# Editing a nanobody against a staphylococcal ORF6C protein

The target was an ORF6C domain-containing protein from Staphylococcus.

Target sequence: IESVKADVIDLKDNQKLDAGEYGLVTKTIHQRVAYIRQIHGLPNSKEVNKPLYKNINNDVNTMAGIKTRTQLRQKHFNDVMEIITNWFPSQSTMYVIRQLEMDFEEGNE

Starting nanobody, numbered sequentially along the chain: DVQLVESGGGLVQPGGSLRLSCAASESISSILLIAWYRQGPGEQRELVAVINFAGNTLYADSVKGRFTISRDNAKNMVYLLMSNLRPEDTAVYYCNRLNREPWGQGTQVTVSS

Modelled complex:
């Protein structure tokens, strides 16, 4: 029974996430990016979002030790959710966004 | 079942440095993520830094450029080197397997202005 429990845990840990779980990861990333925009006073625009999504997706993959989102397994799920909900963009990402913000303000005047 | 024990806290002046240590009861070489958290007076516990099995790191905005997390698998140790400390860094610091029970006792860092 204990041996069977260990085998079942190993199998579950290495199972792919189901569609609902992948959807929850995606939704949580969207929520985190929205939060980052809010605290920096940034608009919901493609120019702002593109570097943010590039950065958070790369950080999640790197920290989980995977190359693509579809490589996520059950053992990663809780860790990835914690990483996402505490994530902040890199300085280089914020630099890119601030340059775009400056260009937008000049163009709007 | 890995137990993580924090040490190295203390009283330090603003601008000073401290190195916190996290001793693990068993090998950390296969542990995917280890993190430092902190909790200030009346505040929620917040994530400070994370390190993965390969040495990749992430940091909270408030500590980027000032704190460095590292791991020594041979010694089963994780460290947090804190530099240019500020009064707002005053907190109990915890080492954890990324928001997992149980939490250790933590180590107090006090930055006195």
């Amino acid at each position: 029974i204990e041996s069977v429990k260990a085998d079942v845990i190993d199998l579950k840990d290495n199972q792919k996430l189901d569609a609902g779980e992948y959807g929850l990861v995606t939704k949580t990333i969207h929520q985190r990016v929205a939060y980052i925009r809010q605290i920096h006073g940034l608009p919901n625009s493609k120019e702002v979002n593109k570097p943010l999504y590039k950065n958070i997706n790369n950080d999640v993959n790197t920290m989980a030790g995977i190359k693509t989102r579809t490589q996520l397994r059950q053992k990663h799920f809780n860790d990835v959710m914690e990483i996402i909900t505490n994530w902040f963009p890199s300085q280089s990402t914020m630099y890119v966004i601030r340059q775009l913000e400056m260009d937008f303000e000049e163009g709007n005047e | 079942d890995v137990q993580l024990v924090e040490s190295g806290g203390g009283l330090v002046q603003p601008g000073g440095s401290l190195r916190l240590s996290c001793a693990a009861s068993e090998s950390i070489s296969s542990i995917l993520l280890i993190a430092w958290y902190r909790q200030g007076p009346g505040e929620q516990r917040e994530l400070v830094a994370v390190i993965n099995f390969a040495g990749n790191t992430l940091y909270a905005d408030s500590v980027k450029g000032r704190f460095t997390i590292s791991r020594d698998n041979a010694k089963n140790m994780v460290y947090l080197l804190m530099s240019n400390l500020r009064p707002e860094d005053t907190a109990v610091y915890y080492c954890n397997r990324l928001n997992r029970e149980p939490w250790g006792q933590g180590t107090q860092v006090t930055v006195s202005s």

All structures and binding outcomes here came from computation, not measurement.

## N99T+R100N

We began in the binder's CDR3, where N99 hydrogen-bonded to target E82 and R100 formed a salt bridge with target D79. N99T+R100N was predicted to impair binding severely compared with the starting design, our reference. The variant could not be placed reliably on the target. Removing a positive charge and reshaping a hydrogen-bond partner probably left these two acidic residues poorly matched.

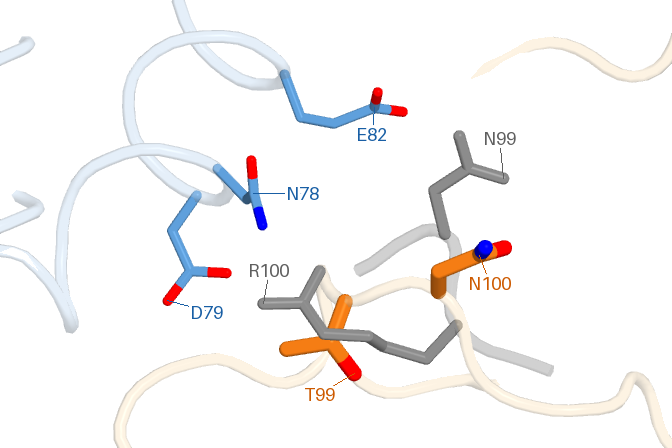
N99T+R100N overlaid on the reference pose, with old side chains in gray, new ones in orange, and target N78, D79 and E82 in blue. Only one of the repeated predictions is pictured each time, with dashes for its possible hydrogen bonds; the text follows the consensus of the predictions, so the two can differ.

## N52D+N56R

In CDR2, binder N52 hydrogen-bonded to the backbone of target T62 and M63, while binder N56 rested against T62. N52D+N56R was predicted to be very harmful, and its contacts were uncertain. Aspartate lacks asparagine's side-chain hydrogen-bond donor, which may have mattered, although the long arginine could also have been responsible.

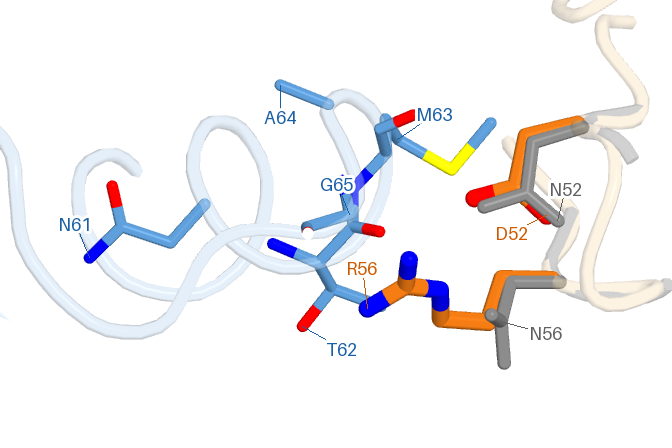
N52D+N56R on the reference pose, beside target residues N61 through G65.

## L33V+L98S

This design shortened two binder leucines: L33 in CDR1, which touched target M63, D79 and I83, and L98 in CDR3, which touched target D79 and E82. The pair was predicted to impair binding greatly. No dependable arrangement emerged, but smaller side chains plausibly left gaps against the target's helices.

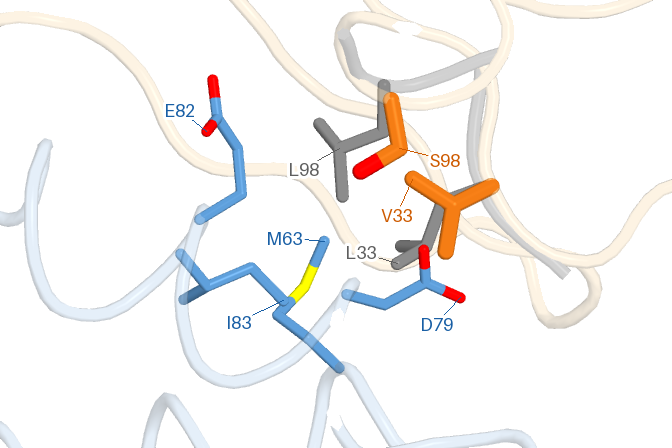
L33V+L98S on the reference pose, with target M63, D79, E82 and I83.

## T57D+L98F

Here an acid replaced binder T57, a CDR2 residue that only grazed target M63, and an aromatic ring replaced binder L98 beside target D79 and E82. The design was predicted to be harmful, though less so than the earlier ones. Its placement was doubtful. The ring may have fitted poorly, or the added charge may have been unwelcome on an acidic face.

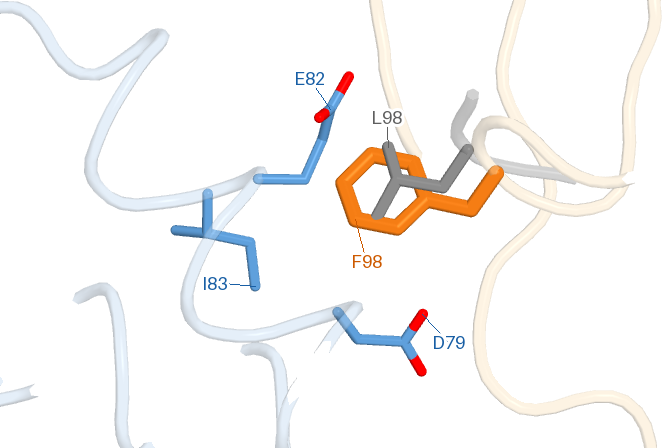
L98F with target D79, E82 and I83.

## L32Y+L98N

Binder L32, in CDR1, lightly brushed target M63, A64, H76 and D79. It became tyrosine, while binder L98, against target D79 and E82, became asparagine. Together the edits were predicted to impair binding sharply, and left no trustworthy contacts to inspect. As with serine, a small polar residue at 98 may have sacrificed packing, but the tyrosine could not be ruled out.

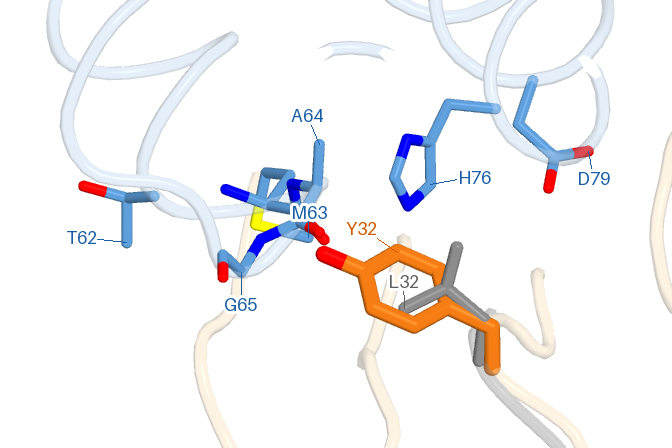
L32Y on the reference pose, near target M63, A64, H76 and D79.

## V50L+I51W

Next, two CDR2 neighbors grew: V50, which lay against target M63, and I51, which scarcely reached it. This was predicted to be strongly harmful. The bound geometry was unresolved, so crowding near the methionine and disturbance of the nanobody's own fold by tryptophan both remained possible.

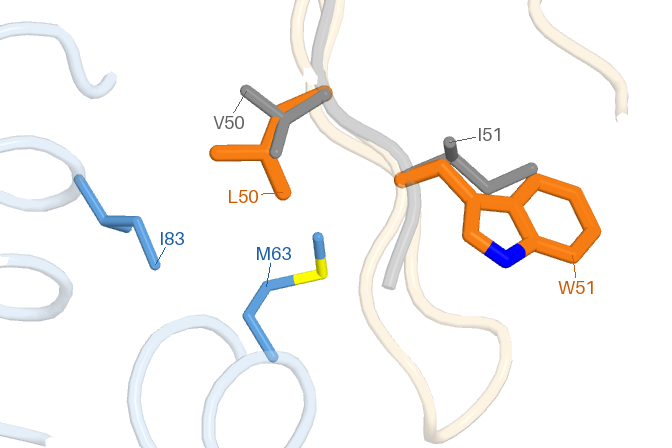
V50L+I51W on the reference pose, with target M63 and I83.

## L33N+R100Y

This design put an amide where binder L33 met target M63, D79 and I83, and a neutral ring where binder R100 paired with target D79. It was predicted to impair binding badly, with no convincing fit to the target. The likely costs were a nonpolar contact and the salt bridge, in unknown proportions.

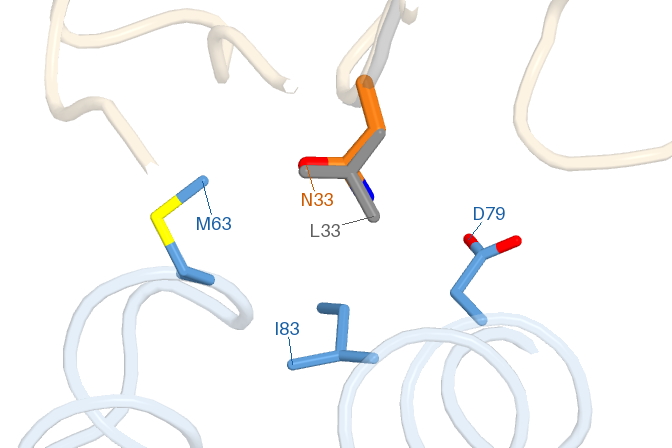
L33N on the reference pose, with target M63, D79 and I83.

## L32Q+L58F

Glutamine replaced the loosely engaged binder L32, and phenylalanine replaced L58, which sat in CDR2 against target D59 and M63. The combination was predicted to be highly harmful. Its contacts could not be assigned with confidence, though a rigid ring might have crowded a site that accommodated leucine.

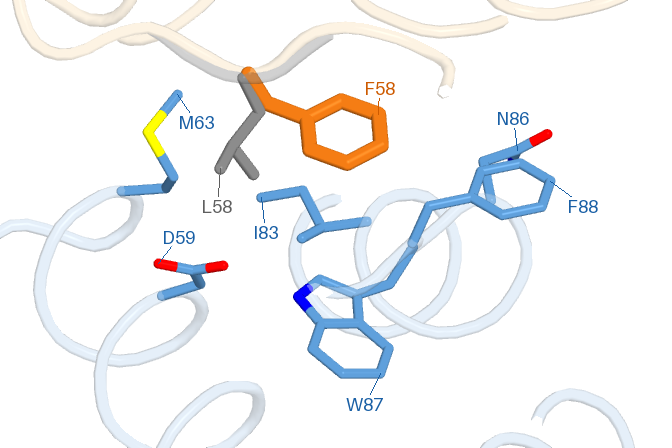
L58F on the reference pose, near target D59, M63, I83 and W87.

## L33Y+N99Y

Tyrosines then replaced binder L33, against target M63, D79 and I83, and binder N99, the hydrogen-bond partner of target E82. These edits were predicted to impair binding substantially, and the complex was poorly defined. Both rings may have been too large for their sites. The starting design was still the reference.

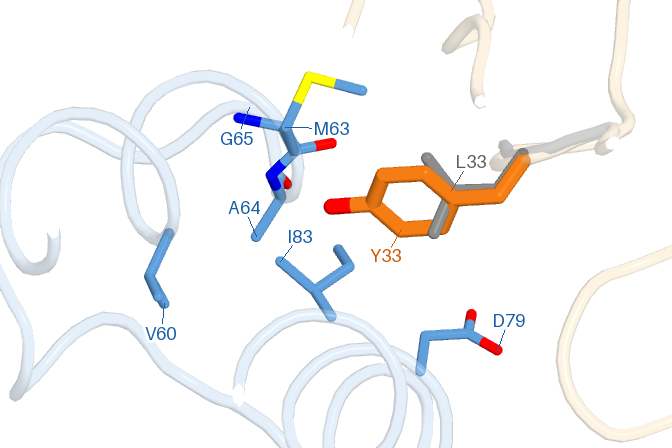
L33Y on the reference pose, near target M63, A64, D79 and I83.

## L33I+V50P

Binder L33 and V50 both touched target M63, with L33 also reaching target D79 and I83. L33I+V50P was predicted to improve binding greatly, and this design became the reference.

Binder I33 kept the contact with target M63, while P50 met both M63 and I83. Binder L98 also gained contact with target I83. The edits changed shape while keeping roughly the same size and nonpolar character, which probably let the binder settle better over this hydrophobic patch. Proline may also have stiffened the start of CDR2. Neither edit was tested alone, and both were carried forward.

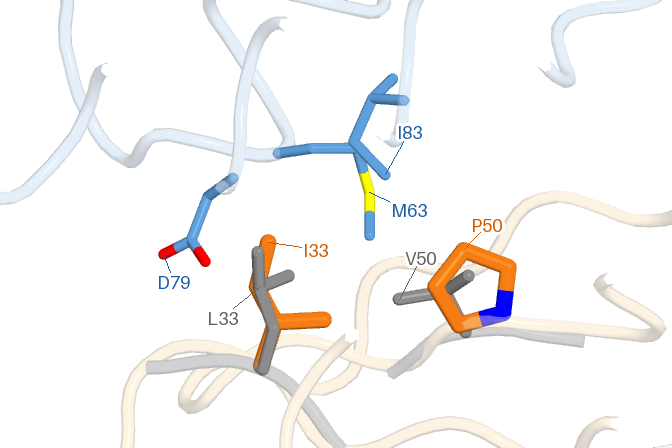
L33I+V50P with target M63, D79 and I83.

## Y59L+L98M

On that background, leucine replaced binder Y59, a CDR2 residue without a consistent target contact, and methionine replaced binder L98, which now touched target D79, E82 and I83. The design was predicted to be harmless but no better, so the reference stayed. M98 kept the same partners, although binder N99 lost its hydrogen bond to target E82. Flexible, nonpolar methionine seemed a workable substitute for leucine.

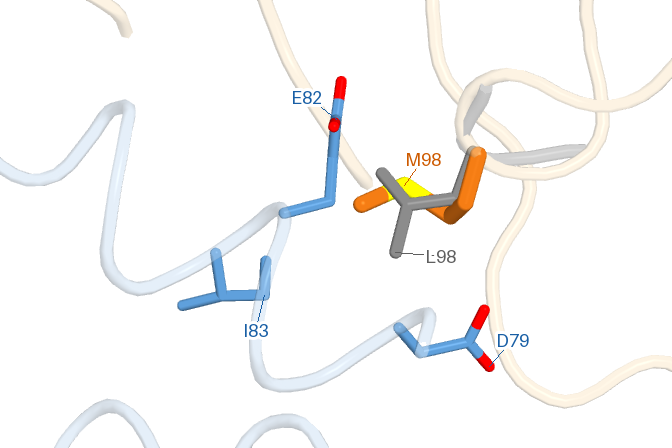
L98M with target D79, E82 and I83.

## N56T+N99K

Two binder asparagines changed next: N56, against target T62, and N99, hydrogen-bonded to target E82. N56T+N99K was predicted to be very harmful, and gave no reliable binding geometry. Although lysine complements glutamate in charge, it may have been too long to reproduce asparagine's interaction. The branched threonine could equally have contributed.

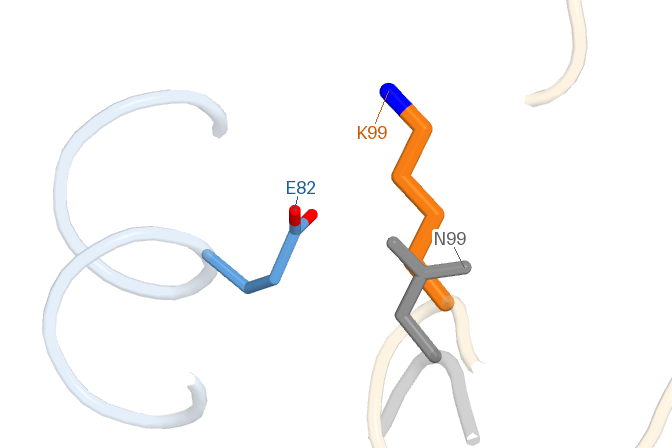
N99K with target E82.

## F53Y+R100L

Binder F53, in CDR2, lay over target G65, and binder R100 still paired with target D79. Adding a hydroxyl to the first and making the second leucine was predicted to impair binding heavily. The new contacts were unclear, but leucine could not form a salt bridge, a plausible weakness shared by every replacement of R100.

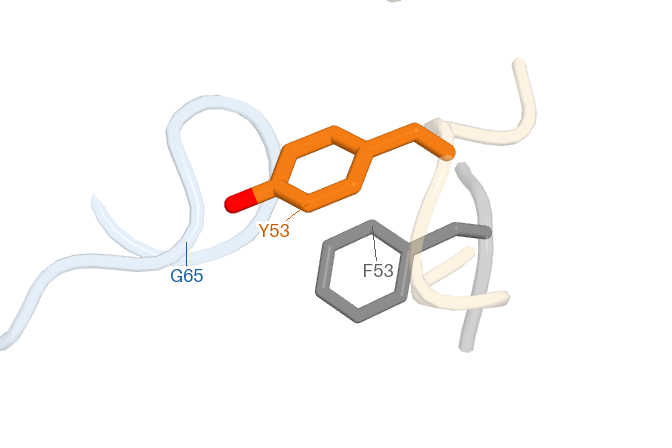
F53Y with target G65.

## I33P+L98I

This design changed binder I33, against target M63, and binder L98, against target D79, E82 and I83. It was predicted to be severely harmful, with no well-supported position on the target. Hydrophobicity alone was apparently insufficient: proline may have distorted CDR1, and isoleucine's branching near the backbone may have fitted poorly at 98.

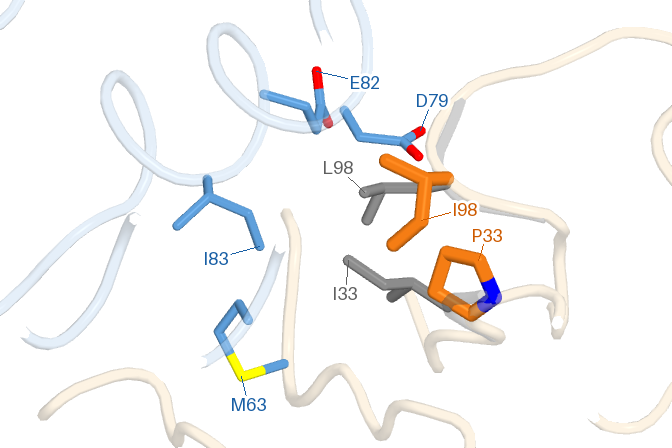
I33P+L98I on the reference pose, with target M63, D79, E82 and I83.

## P50D+N56G

Aspartate replaced binder P50, which touched target M63 and I83, and glycine replaced binder N56, which touched target T62. The edits were predicted to impair binding markedly. The arrangement was too uncertain to interpret directly, but burying a charge against nonpolar residues would be costly, and glycine offered no side chain to the threonine.

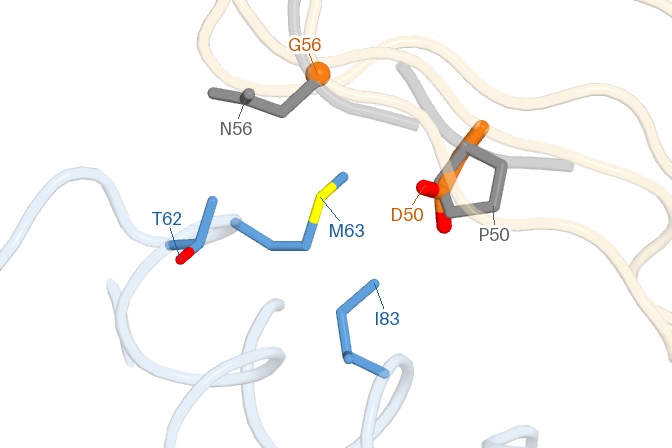
P50D+N56G on the reference pose, with target T62, M63 and I83.

## A54Q+L98M

Binder A54, in CDR2, had no lasting contact with the target, while binder L98 lay against target D79, E82 and I83. A54Q+L98M was predicted to be helpful, and became the reference.

Q54 only skimmed target T62 and G65, and M98 rested on target D79 and E82. Binder L32 gained contact with target K75, while binder positions 50 and 98 both lost their packing against target I83. These contacts did not clearly explain the gain. L98M had brought no improvement alongside Y59L, which hinted at a role for A54Q, but Y59L could instead have masked a benefit from methionine.

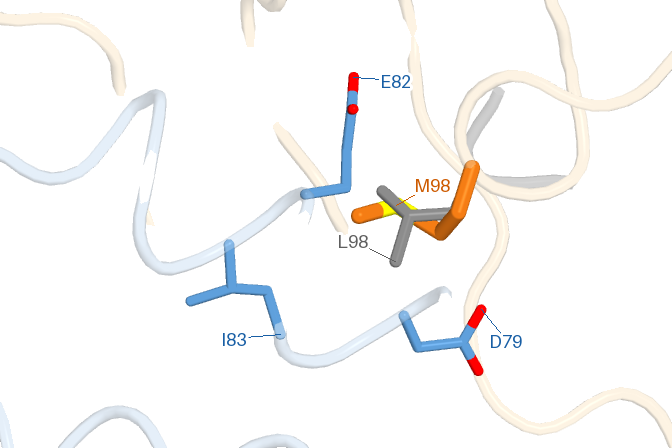
L98M beside target D79, E82 and I83.

## L33I+V50P+A54Q+L98M

The best design carried these four edits, which together were predicted to improve binding greatly over the start. Its interface was modelled with confidence.

Final sequence: DVQLVESGGGLVQPGGSLRLSCAASESISSILIIAWYRQGPGEQRELVAPINFQGNTLYADSVKGRFTISRDNAKNMVYLLMSNLRPEDTAVYYCNRMNREPWGQGTQVTVSS

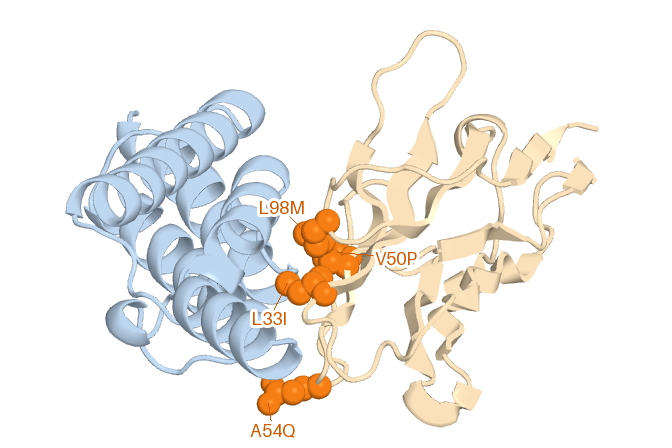
The whole final complex, with the target in pale blue, the binder in pale orange, and side chains changed from the start as orange spheres.

So what did this target want? The predictions favored compact nonpolar side chains around target M63, supplied by binder I33, P50 and L58, with I33 also touching target D79 in the final model. At target D79 and E82, they favored leucine or methionine at binder 98 for packing, binder N99 and framework Y37 for hydrogen bonds to E82, and binder R100 for the salt bridge to D79.

In CDR2, the amide of N52 bonded to the backbone of target T62 and M63, flanked by binder F53 over target G65 and binder N56 against target T62. Binder L32 reached target K75, and the unedited framework residues L47, D61 and K64 met target N86, F88 and P89, respectively.

Because every edit came in a pair, the warnings about individual positions remained tentative. The predictions disfavored designs that put bulky or polar replacements around target M63, removed the charge at binder 100, made binder 98 small and polar, or replaced binder N52, N56 or N99. They favored modest changes in nonpolar shape that preserved the surrounding hydrogen bonds and salt bridge.